Designing a minibinder for a DsrE/DsrF-like protein

The target is a DsrE/DsrF-like family protein from Methylacidimicrobium.

Target sequence: MPGPPSPKQICLLLTVDRRSERFASFLQALEERRKQGDLVYLYCLDEGIREIDSFIPQAGPQLRLFGCAYAAMRRSLPRNPEVLYGGLGLLADLISGTDELLAF

Starting binder, the first reference: SKEEKEKEKEIKKKLEEIESILKKEEDEKSFVYTKKGNKVLNKSELIRLIRIMIEQAKFISLKAFKKFVKIIKAANSKAAELVLEAYKLIVN

Predicted structure:
Amino acid sequence: MPGPPSPKQICLLLTVDRRSERFASFLQALEERRKQGDLVYLYCLDEGIREIDSFIPQAGPQLRLFGCAYAAMRRSLPRNPEVLYGGLGLLADLISGTDELLAF
Amino acid sequence: SKEEKEKEKEIKKKLEEIESILKKEEDEKSFVYTKKGNKVLNKSELIRLIRIMIEQAKFISLKAFKKFVKIIKAANSKAAELVLEAYKLIVN
């Protein structure tokens, strides 16, 4: 019997913190894609970098965490080993290498 | 300085022009990139991405920045040109 379709690779781009209405939309999208079995690549930049640590407990093969090094530096935030930090070149590679991009 | 204020005004003007162009054309076209082909981005997502590109431009190599310009160019060539022009103003 053929198995289920291969999971999609989804780039989620988070630019806002939890105070934004868009953050609730982001959480809904993340939950839906994880329930579907999709592989999520979460890239946080701007104010979204403030939220990246809250997702570390969920990190693993189906949720990979990426952070904007500039955004973290500007906000004096420590770097965490569960997060791959880079610049917009890294983000461009994620966008090109995934099946879908959703931005918040 | 007077020169820095003029650059800031020119960058702001380019951003306003980019937003105007994309709001007008995005009503008829939207793009999202995938590894197998183009997908549709809505206009607010693309505009937000462009603002972030410009804010961080001085910390990004021309090579890396051009990868993003290619993404913008798929949506609108004039917008991509203006983004690259803004980058040159910021880093020079």

The structures and binding effects described here may be plausible, but all are computed rather than measured.

Design 1 is V32T+K39T+E45A+L89V. Binder Lys39 rests against target Glu100 and binder Glu45 against target Ala103, while the binder's Val32 and Leu89 make no lasting contact. How would you rate these swaps for predicted binding?

Result: Neutral, most likely, so the reference stays. Thr39 meets target Leu101 and Ala45 adds target Thr15, but binder Lys67 loses target Ala92 and its salt bridge to Asp93. Gains and losses may cancel.

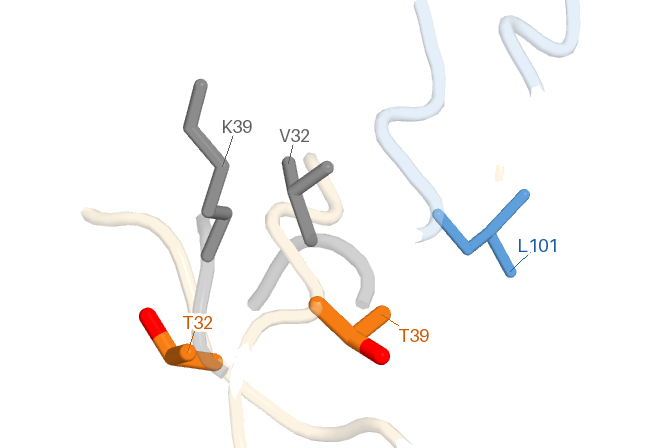
K39T and V32T with target Leu101, the old binder overlaid on the new pose (old side chains gray, new ones orange, target residues blue). Throughout, dashed lines are the polar contacts of just the one model drawn; some don't hold up in repeat predictions, and the text doesn't count them.

Design 2 is R48W, in the binder's second helix, where Arg48 lies against target Thr15. Is it predicted to outperform the reference at binding?

Result: No, it underperforms and is dropped. No reliable bound arrangement emerges, so its contacts are unknown. A rigid, bulky ring may fit poorly where a flexible, charged chain sat.

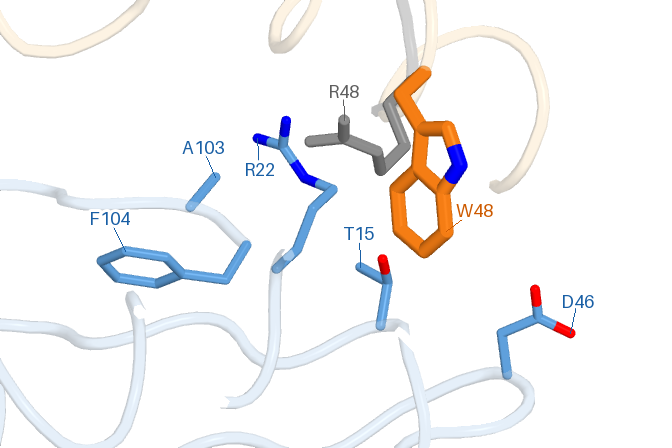
R48W overlaid on the earlier pose, near target Thr15, Arg22 and Asp46.

Design 3 is K39E+F68L. Binder Lys39 touches target Glu100, and Phe68, in the binder's third helix, covers target Leu88, Leu91, Ala92 and Ile95. Up, down or flat: where does predicted binding go?

Result: Flat, and neither swap is kept. Glu39 only grazes the target, and Leu68 holds the hydrophobic patch except for Ile95. A new backbone hydrogen bond from binder Tyr33 to target Leu101 may help compensate.

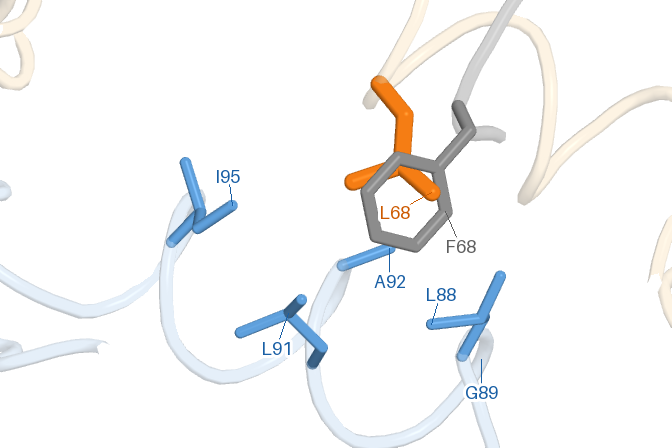
F68L beside target Leu88, Leu91, Ala92 and Ile95.

Design 4 is E45V. Glu45, in the binder's second helix, sits against target Ala103. How does this swap rate for predicted binding?

Result: Beneficial, most likely, and this becomes the reference. Val45 still touches Ala103, and binder Gln56 gains target Leu88. Valine probably suits this nonpolar spot better than a carboxylate, which is costly to shield from water.

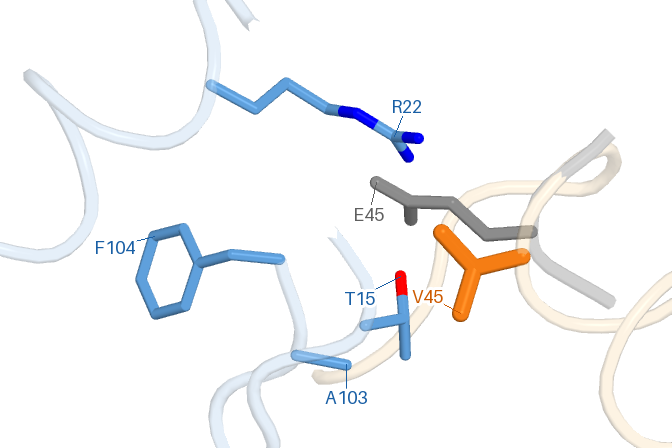
E45V near target Thr15, Arg22, Ala103 and Phe104, the old binder overlaid on the new pose.

Design 5 is K36N+Q56F. The binder's loop residue Lys36 has no regular partner, while its second-helix Gln56 touches target Tyr70 and Leu88. Should we expect better binding than the reference offers?

Result: No, it underperforms, and the reference stands. Asn36 remains free, and Phe56 keeps Tyr70 but loses Leu88. The ring may fit less well than slender glutamine, though neither swap is tested alone.

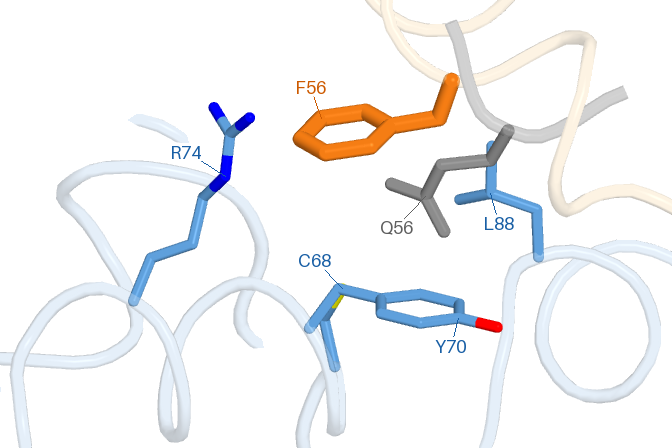
Q56F among target Cys68, Tyr70, Arg74 and Leu88.

Design 6 is V32T+F68L. Val32, in the binder's first strand, makes no lasting contact, and binder Phe68 covers target Leu88, Leu91, Ala92 and Ile95. Is modelled binding up, down or flat?

Result: Up, and both swaps join the reference. Thr32 reaches target Leu102, while Leu68 gives up only Ile95. The added strand contact may help. Each swap appeared in an earlier neutral design, so the benefit seems to depend on the surrounding sequence.

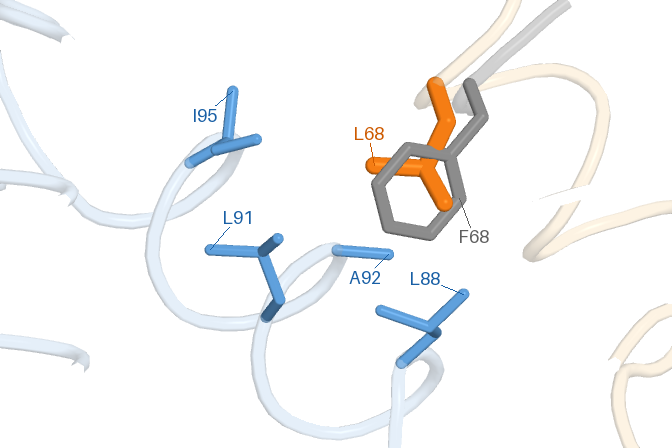
F68L facing target Leu88, Leu91, Ala92 and Ile95.

Design 7 is S30P+K39V. Ser30, in a binder loop, leans on target Phe104, and binder Lys39 now lacks a regular partner. How would you rate the pair for expected binding?

Result: Neutral, most likely, and the reference is unchanged. Pro30 keeps Phe104, Val39 finds no partner, and binder Arg48 loses its packing against target Thr15. The more hydrophobic side chains appear to engage nothing new here.

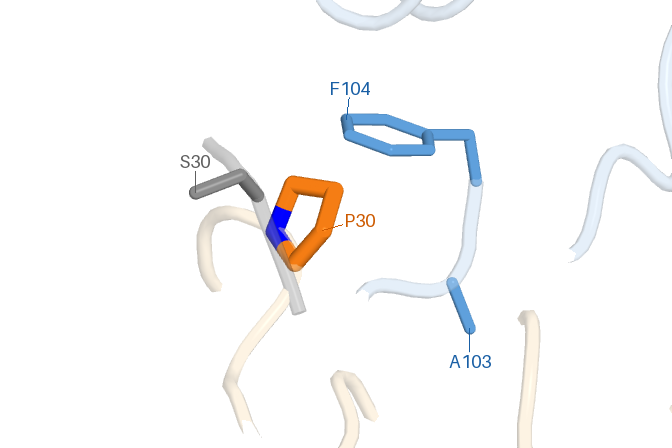
S30P next to target Ala103 and Phe104.

Design 8 is F31Y+A64G. Phe31, in the binder's first strand, touches target Leu101 and Ala103 and shares a backbone hydrogen bond with the latter. Binder Ala64 skims target Gly89 and Ala92. Does this variant beat the reference in predicted binding?

Result: No, they perform alike, and it is set aside. Tyr31 loses the packing but keeps the backbone bond, Gly64 skims Ala92, and binder Ile60 gains target Gly89. The ring's packing may contribute little.

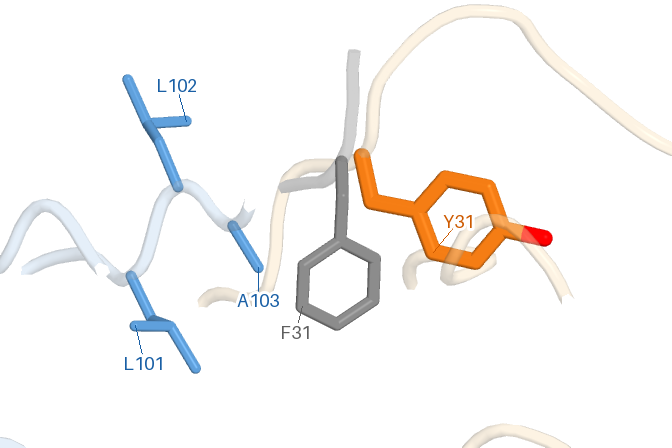
F31Y along target Leu101, Leu102 and Ala103.

Design 9 is F31L+K67G. Binder Phe31 holds target Leu101 and Ala103 as before. Lys67, in the binder's third helix, touches target Ala92 and forms a salt bridge with Asp93. Up, down or flat for predicted binding?

Result: Flat, so the reference stays. Leu31 only brushes target Leu102 and Ala103, Gly67 loses contact, and binder Arg48 stops packing against target Thr15. The contacts do not explain why these losses are tolerated.

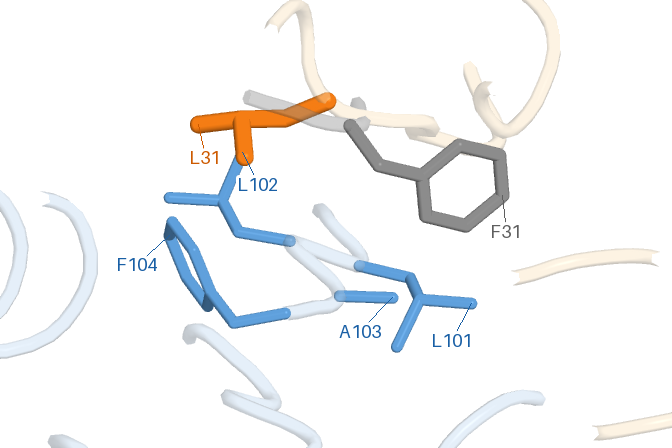
F31L beside target Leu101 through Phe104.

Design 10 is K29G+T34I. The backbone of binder Lys29 hydrogen-bonds to target Arg22, and first-strand binder Thr34 lies against target Glu100. How do these swaps rate for modelled binding?

Result: Neutral, most likely, and neither is adopted. Gly29 only grazes Arg22, while Ile34 keeps Glu100. Extra hydrophobicity probably offers little beside a charged partner.

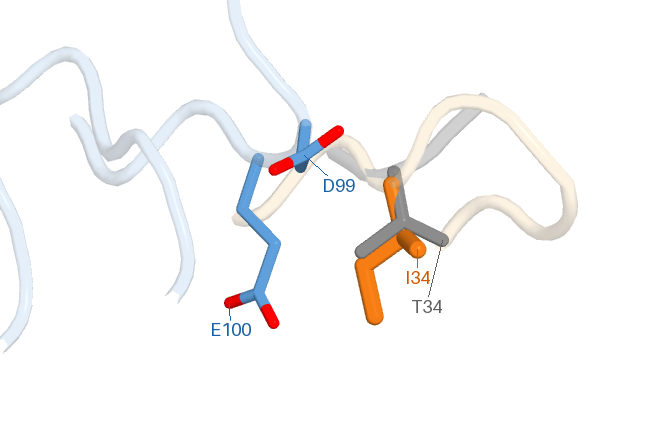
T34I near target Asp99 and Glu100.

Design 11 is K39V+I60T. Lys39, in the binder's second strand, has no lasting contact, and Ile60, in a binder loop, touches target Leu88. Is this variant expected to bind better than the reference?

Result: Yes, it outperforms and becomes the reference. The binder shifts: Val39 meets target Leu101, and binder Val40 bonds to the Leu101 backbone and touches target Leu102. Thr60 only skims Leu88, binder Ile52 leaves it, and binder Ser30 leaves target Phe104. The new strand pairing may outweigh these losses, though K39V brought no gain in design 7.

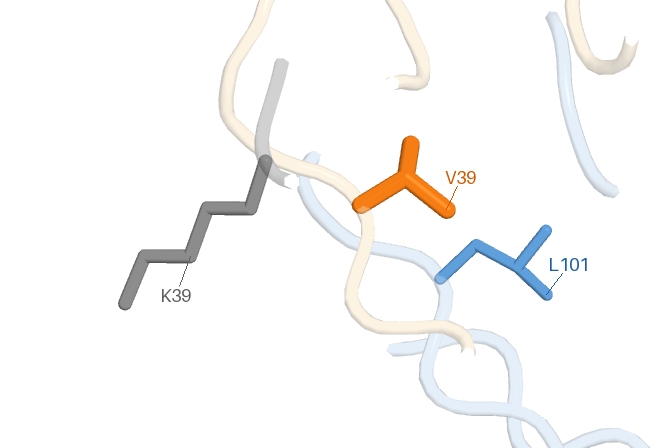
K39V with target Leu101, the old binder overlaid on the new pose.

Design 12 is V40F+L68W. Binder Val40 makes backbone hydrogen bonds with target Leu101 and Ala103 and touches Leu102. Binder Leu68 sits on target Leu88, Leu91 and Ala92. Does computed binding go up, go down or stay flat?

Result: Down, and both swaps are dropped. Phe40 loses the Ala103 bond. Trp68 hydrogen-bonds to the Leu88 backbone and trades Ala92 for target Ile95, and binder Leu49 gains target Leu13. The added bulk may disturb the strand pairing more than the new contacts repay.

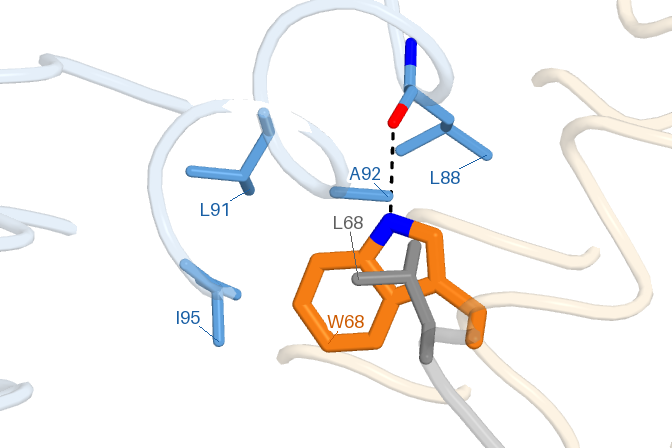
L68W against target Leu88, Leu91, Ala92 and Ile95.

Design 13 is R48K. Binder Arg48 now touches and hydrogen-bonds to target Thr15 and forms a salt bridge with target Asp46. How would you rate the swap for predicted binding?

Result: Neutral, most likely, so arginine stays. Lys48 keeps the salt bridge and bonds to the Thr15 backbone, but sits near the like charge of target Arg22. Binder Phe59 loses target Tyr70. Unlike tryptophan, another flexible, positive side chain seems an adequate substitute.

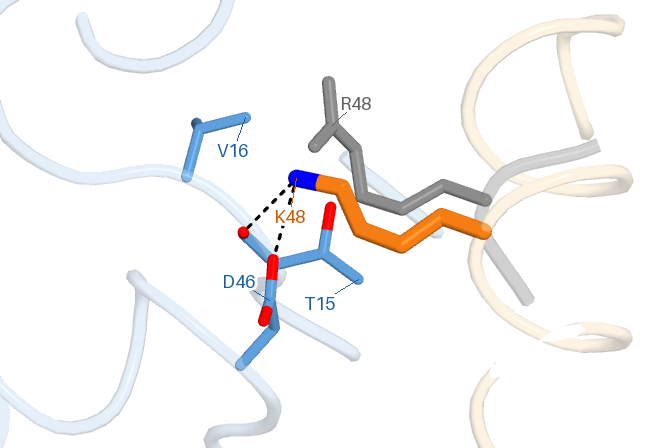
R48K near target Thr15, Val16 and Asp46.

Design 14 is L49T+I52K, both in the binder's second helix. Leu49 brushes target Leu13 and Leu45, and Ile52 presses against target Leu45 and Asp46. Does the variant outperform the reference in modelled binding?

Result: No, it underperforms by a wide margin and is discarded. Its placement on the target is too uncertain to read contacts from. Burying lysine's charge against target Leu45 is a plausible cause, although Thr49 may contribute.

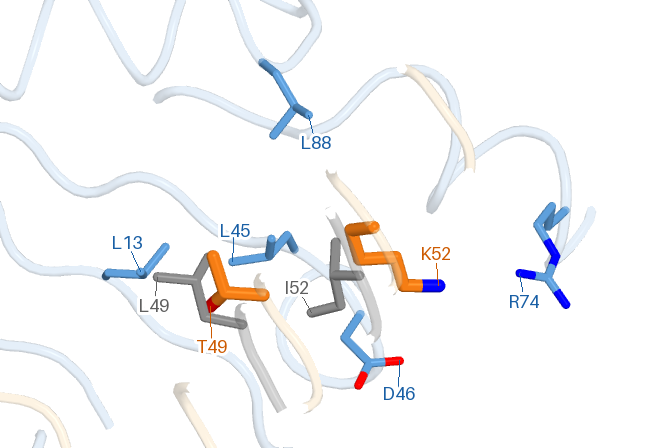
I52K and L49T with target Leu13, Leu45, Asp46 and Leu88.

Design 15 is L41E+V45I+R48E+I71L. Binder Leu41 touches target Ala103, and binder Val45 touches target Arg22, Ala103 and Phe104. Binder Arg48 holds target Thr15 and Asp46, and binder Ile71 meets target Ile95. Is expected binding up, down or flat?

Result: Down, so the reference stands. Glu41 loses contact, Ile45 keeps its partners, Glu48 switches to a salt bridge with target Arg22, and Leu71 moves to target Leu101. Binder Val40 loses target Leu102 and its backbone bond to Leu101. Weaker strand pairing and the charge reversal may both matter.

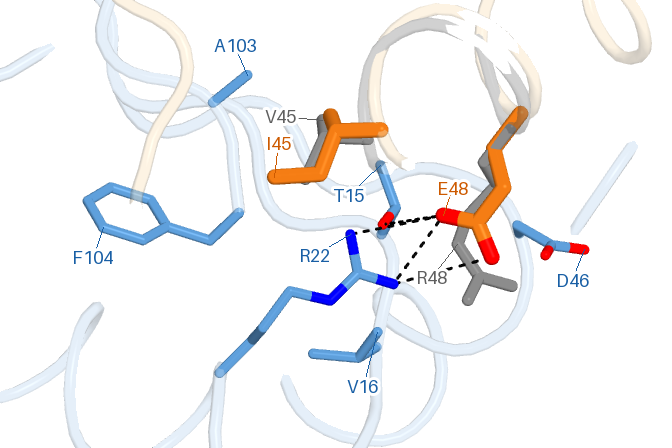
V45I and R48E among target Thr15, Arg22, Asp46, Ala103 and Phe104.

Design 16 is K29G+S30P. In the current reference, neither of these binder loop residues keeps contact with the target. How does the pair rate for predicted binding?

Result: Beneficial, most likely, giving a new reference. The Gly29 backbone bonds to target Arg22, and Pro30 nestles against target Leu102 and Phe104. The binder shifts so that its Phe31 and Tyr33 make backbone bonds with target Ala103 and Leu101, while its Val39 and Val40 release Leu101. Glycine's freedom and proline's rigidity may together shape the loop for this pairing, since neither helped in designs 7 and 10, where they appeared apart.

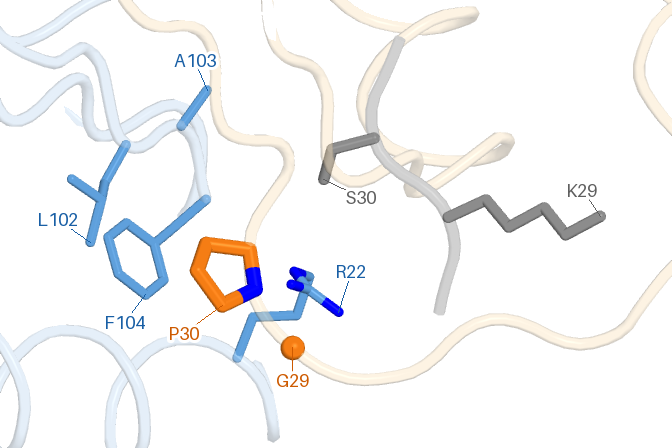
S30P and K29G with target Arg22, Leu102 and Phe104, the old binder overlaid on the new pose.

Design 17 is P30G+L68F. Binder Pro30 touches target Leu102 and Phe104, and binder Leu68 touches target Leu88, Leu91 and Ala92. Is this variant predicted to bind better than the reference?

Result: No, it falls far short and is dropped. Gly30 loses contact, while Phe68 adds target Ile95. Consecutive glycines probably leave the loop too loose, although the larger residue at 68 could share the blame.

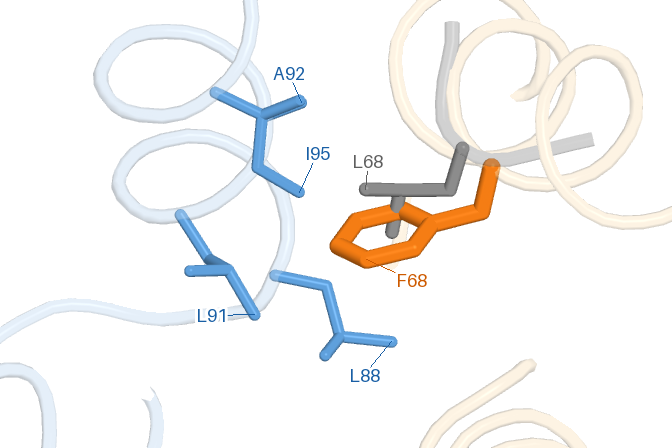
L68F over target Leu88, Leu91, Ala92 and Ile95.

Design 18 is S20E+K24D+L41S+I71V. The binder's Ser20, Lys24 and Leu41 have no regular target partners, and its third-helix Ile71 touches target Ile95 and Leu101. Up, down or flat: what happens to computed binding?

Result: Up, and all these swaps enter the reference. Glu20, Asp24 and Ser41 remain free, Val71 keeps only Ile95, and binder Pro30 loses target Leu102. Binder Asp27, however, gains a backbone hydrogen bond and a salt bridge to target Arg22. The benefit may be indirect, with a more acidic loop settling beside that arginine.

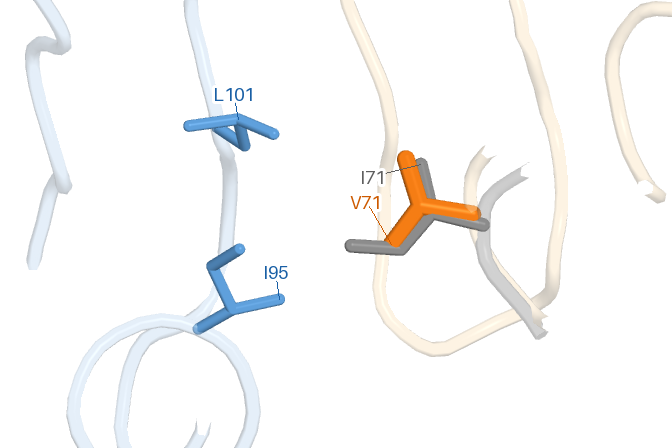
I71V near target Ile95 and Leu101.

Design 19 is S44W+L49N, in the binder's second helix. Ser44 grazes target Arg22, and Leu49 rests on target Leu13. How would you rate these swaps for expected binding?

Result: Neutral, most likely, and the reference stays. Trp44 lies against target Val16 and Arg22, while Asn49 makes only glancing contacts. Binder Arg48 gains a salt bridge to target Asp46 as binder Asp27 loses its own to Arg22, so the changes may balance.

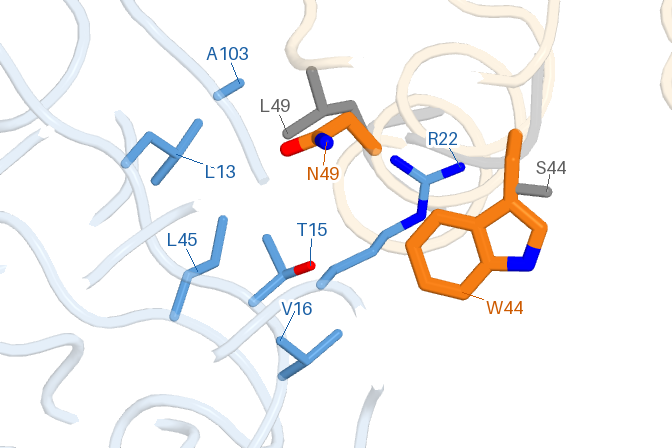
L49N and S44W among target Leu13, Val16, Arg22 and Leu45.

The best overall is design 18, predicted to bind far better than the start. It carries S20E+K24D+K29G+S30P+V32T+K39V+L41S+E45V+I60T+F68L+I71V.

Final sequence: SKEEKEKEKEIKKKLEEIEEILKDEEDEGPFTYTKKGNVVSNKSVLIRLIRIMIEQAKFTSLKAFKKLVKVIKAANSKAAELVLEAYKLIVN

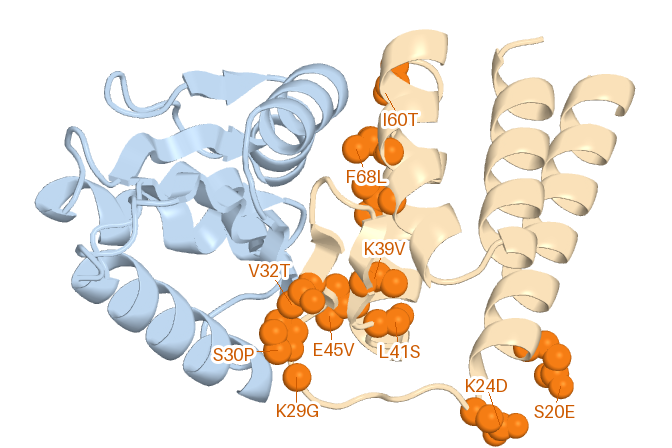
The whole final complex, with the target pale blue, the binder pale orange and side chains that differ from the start as orange spheres.

The predictions favor a binder that pairs a strand with the target's Leu101 to Ala103, here through the backbones of binder Phe31 and Tyr33. In the preceding loop they favor Gly29 and Pro30 together, with the proline against target Phe104, and an acidic Asp27 beside target Arg22.

Along the binder's second helix, they favor valine over glutamate at 45, the only gain traced to a single swap. Position 48 takes arginine or lysine near target Thr15 and Asp46, position 52 a hydrophobic residue against target Leu45, and position 56 glutamine by target Tyr70 and Leu88. Moderately sized nonpolar residues, the binder's Met53, Leu68 and Val71, cover the target's patch from Leu88 to Ile95.

The predictions disfavor tryptophan at binder position 48. With less certainty, because the swaps came in groups, they also argue against glutamate at 48, lysine at 52, glycine at 30, and large aromatic rings at 40, 56 and 68.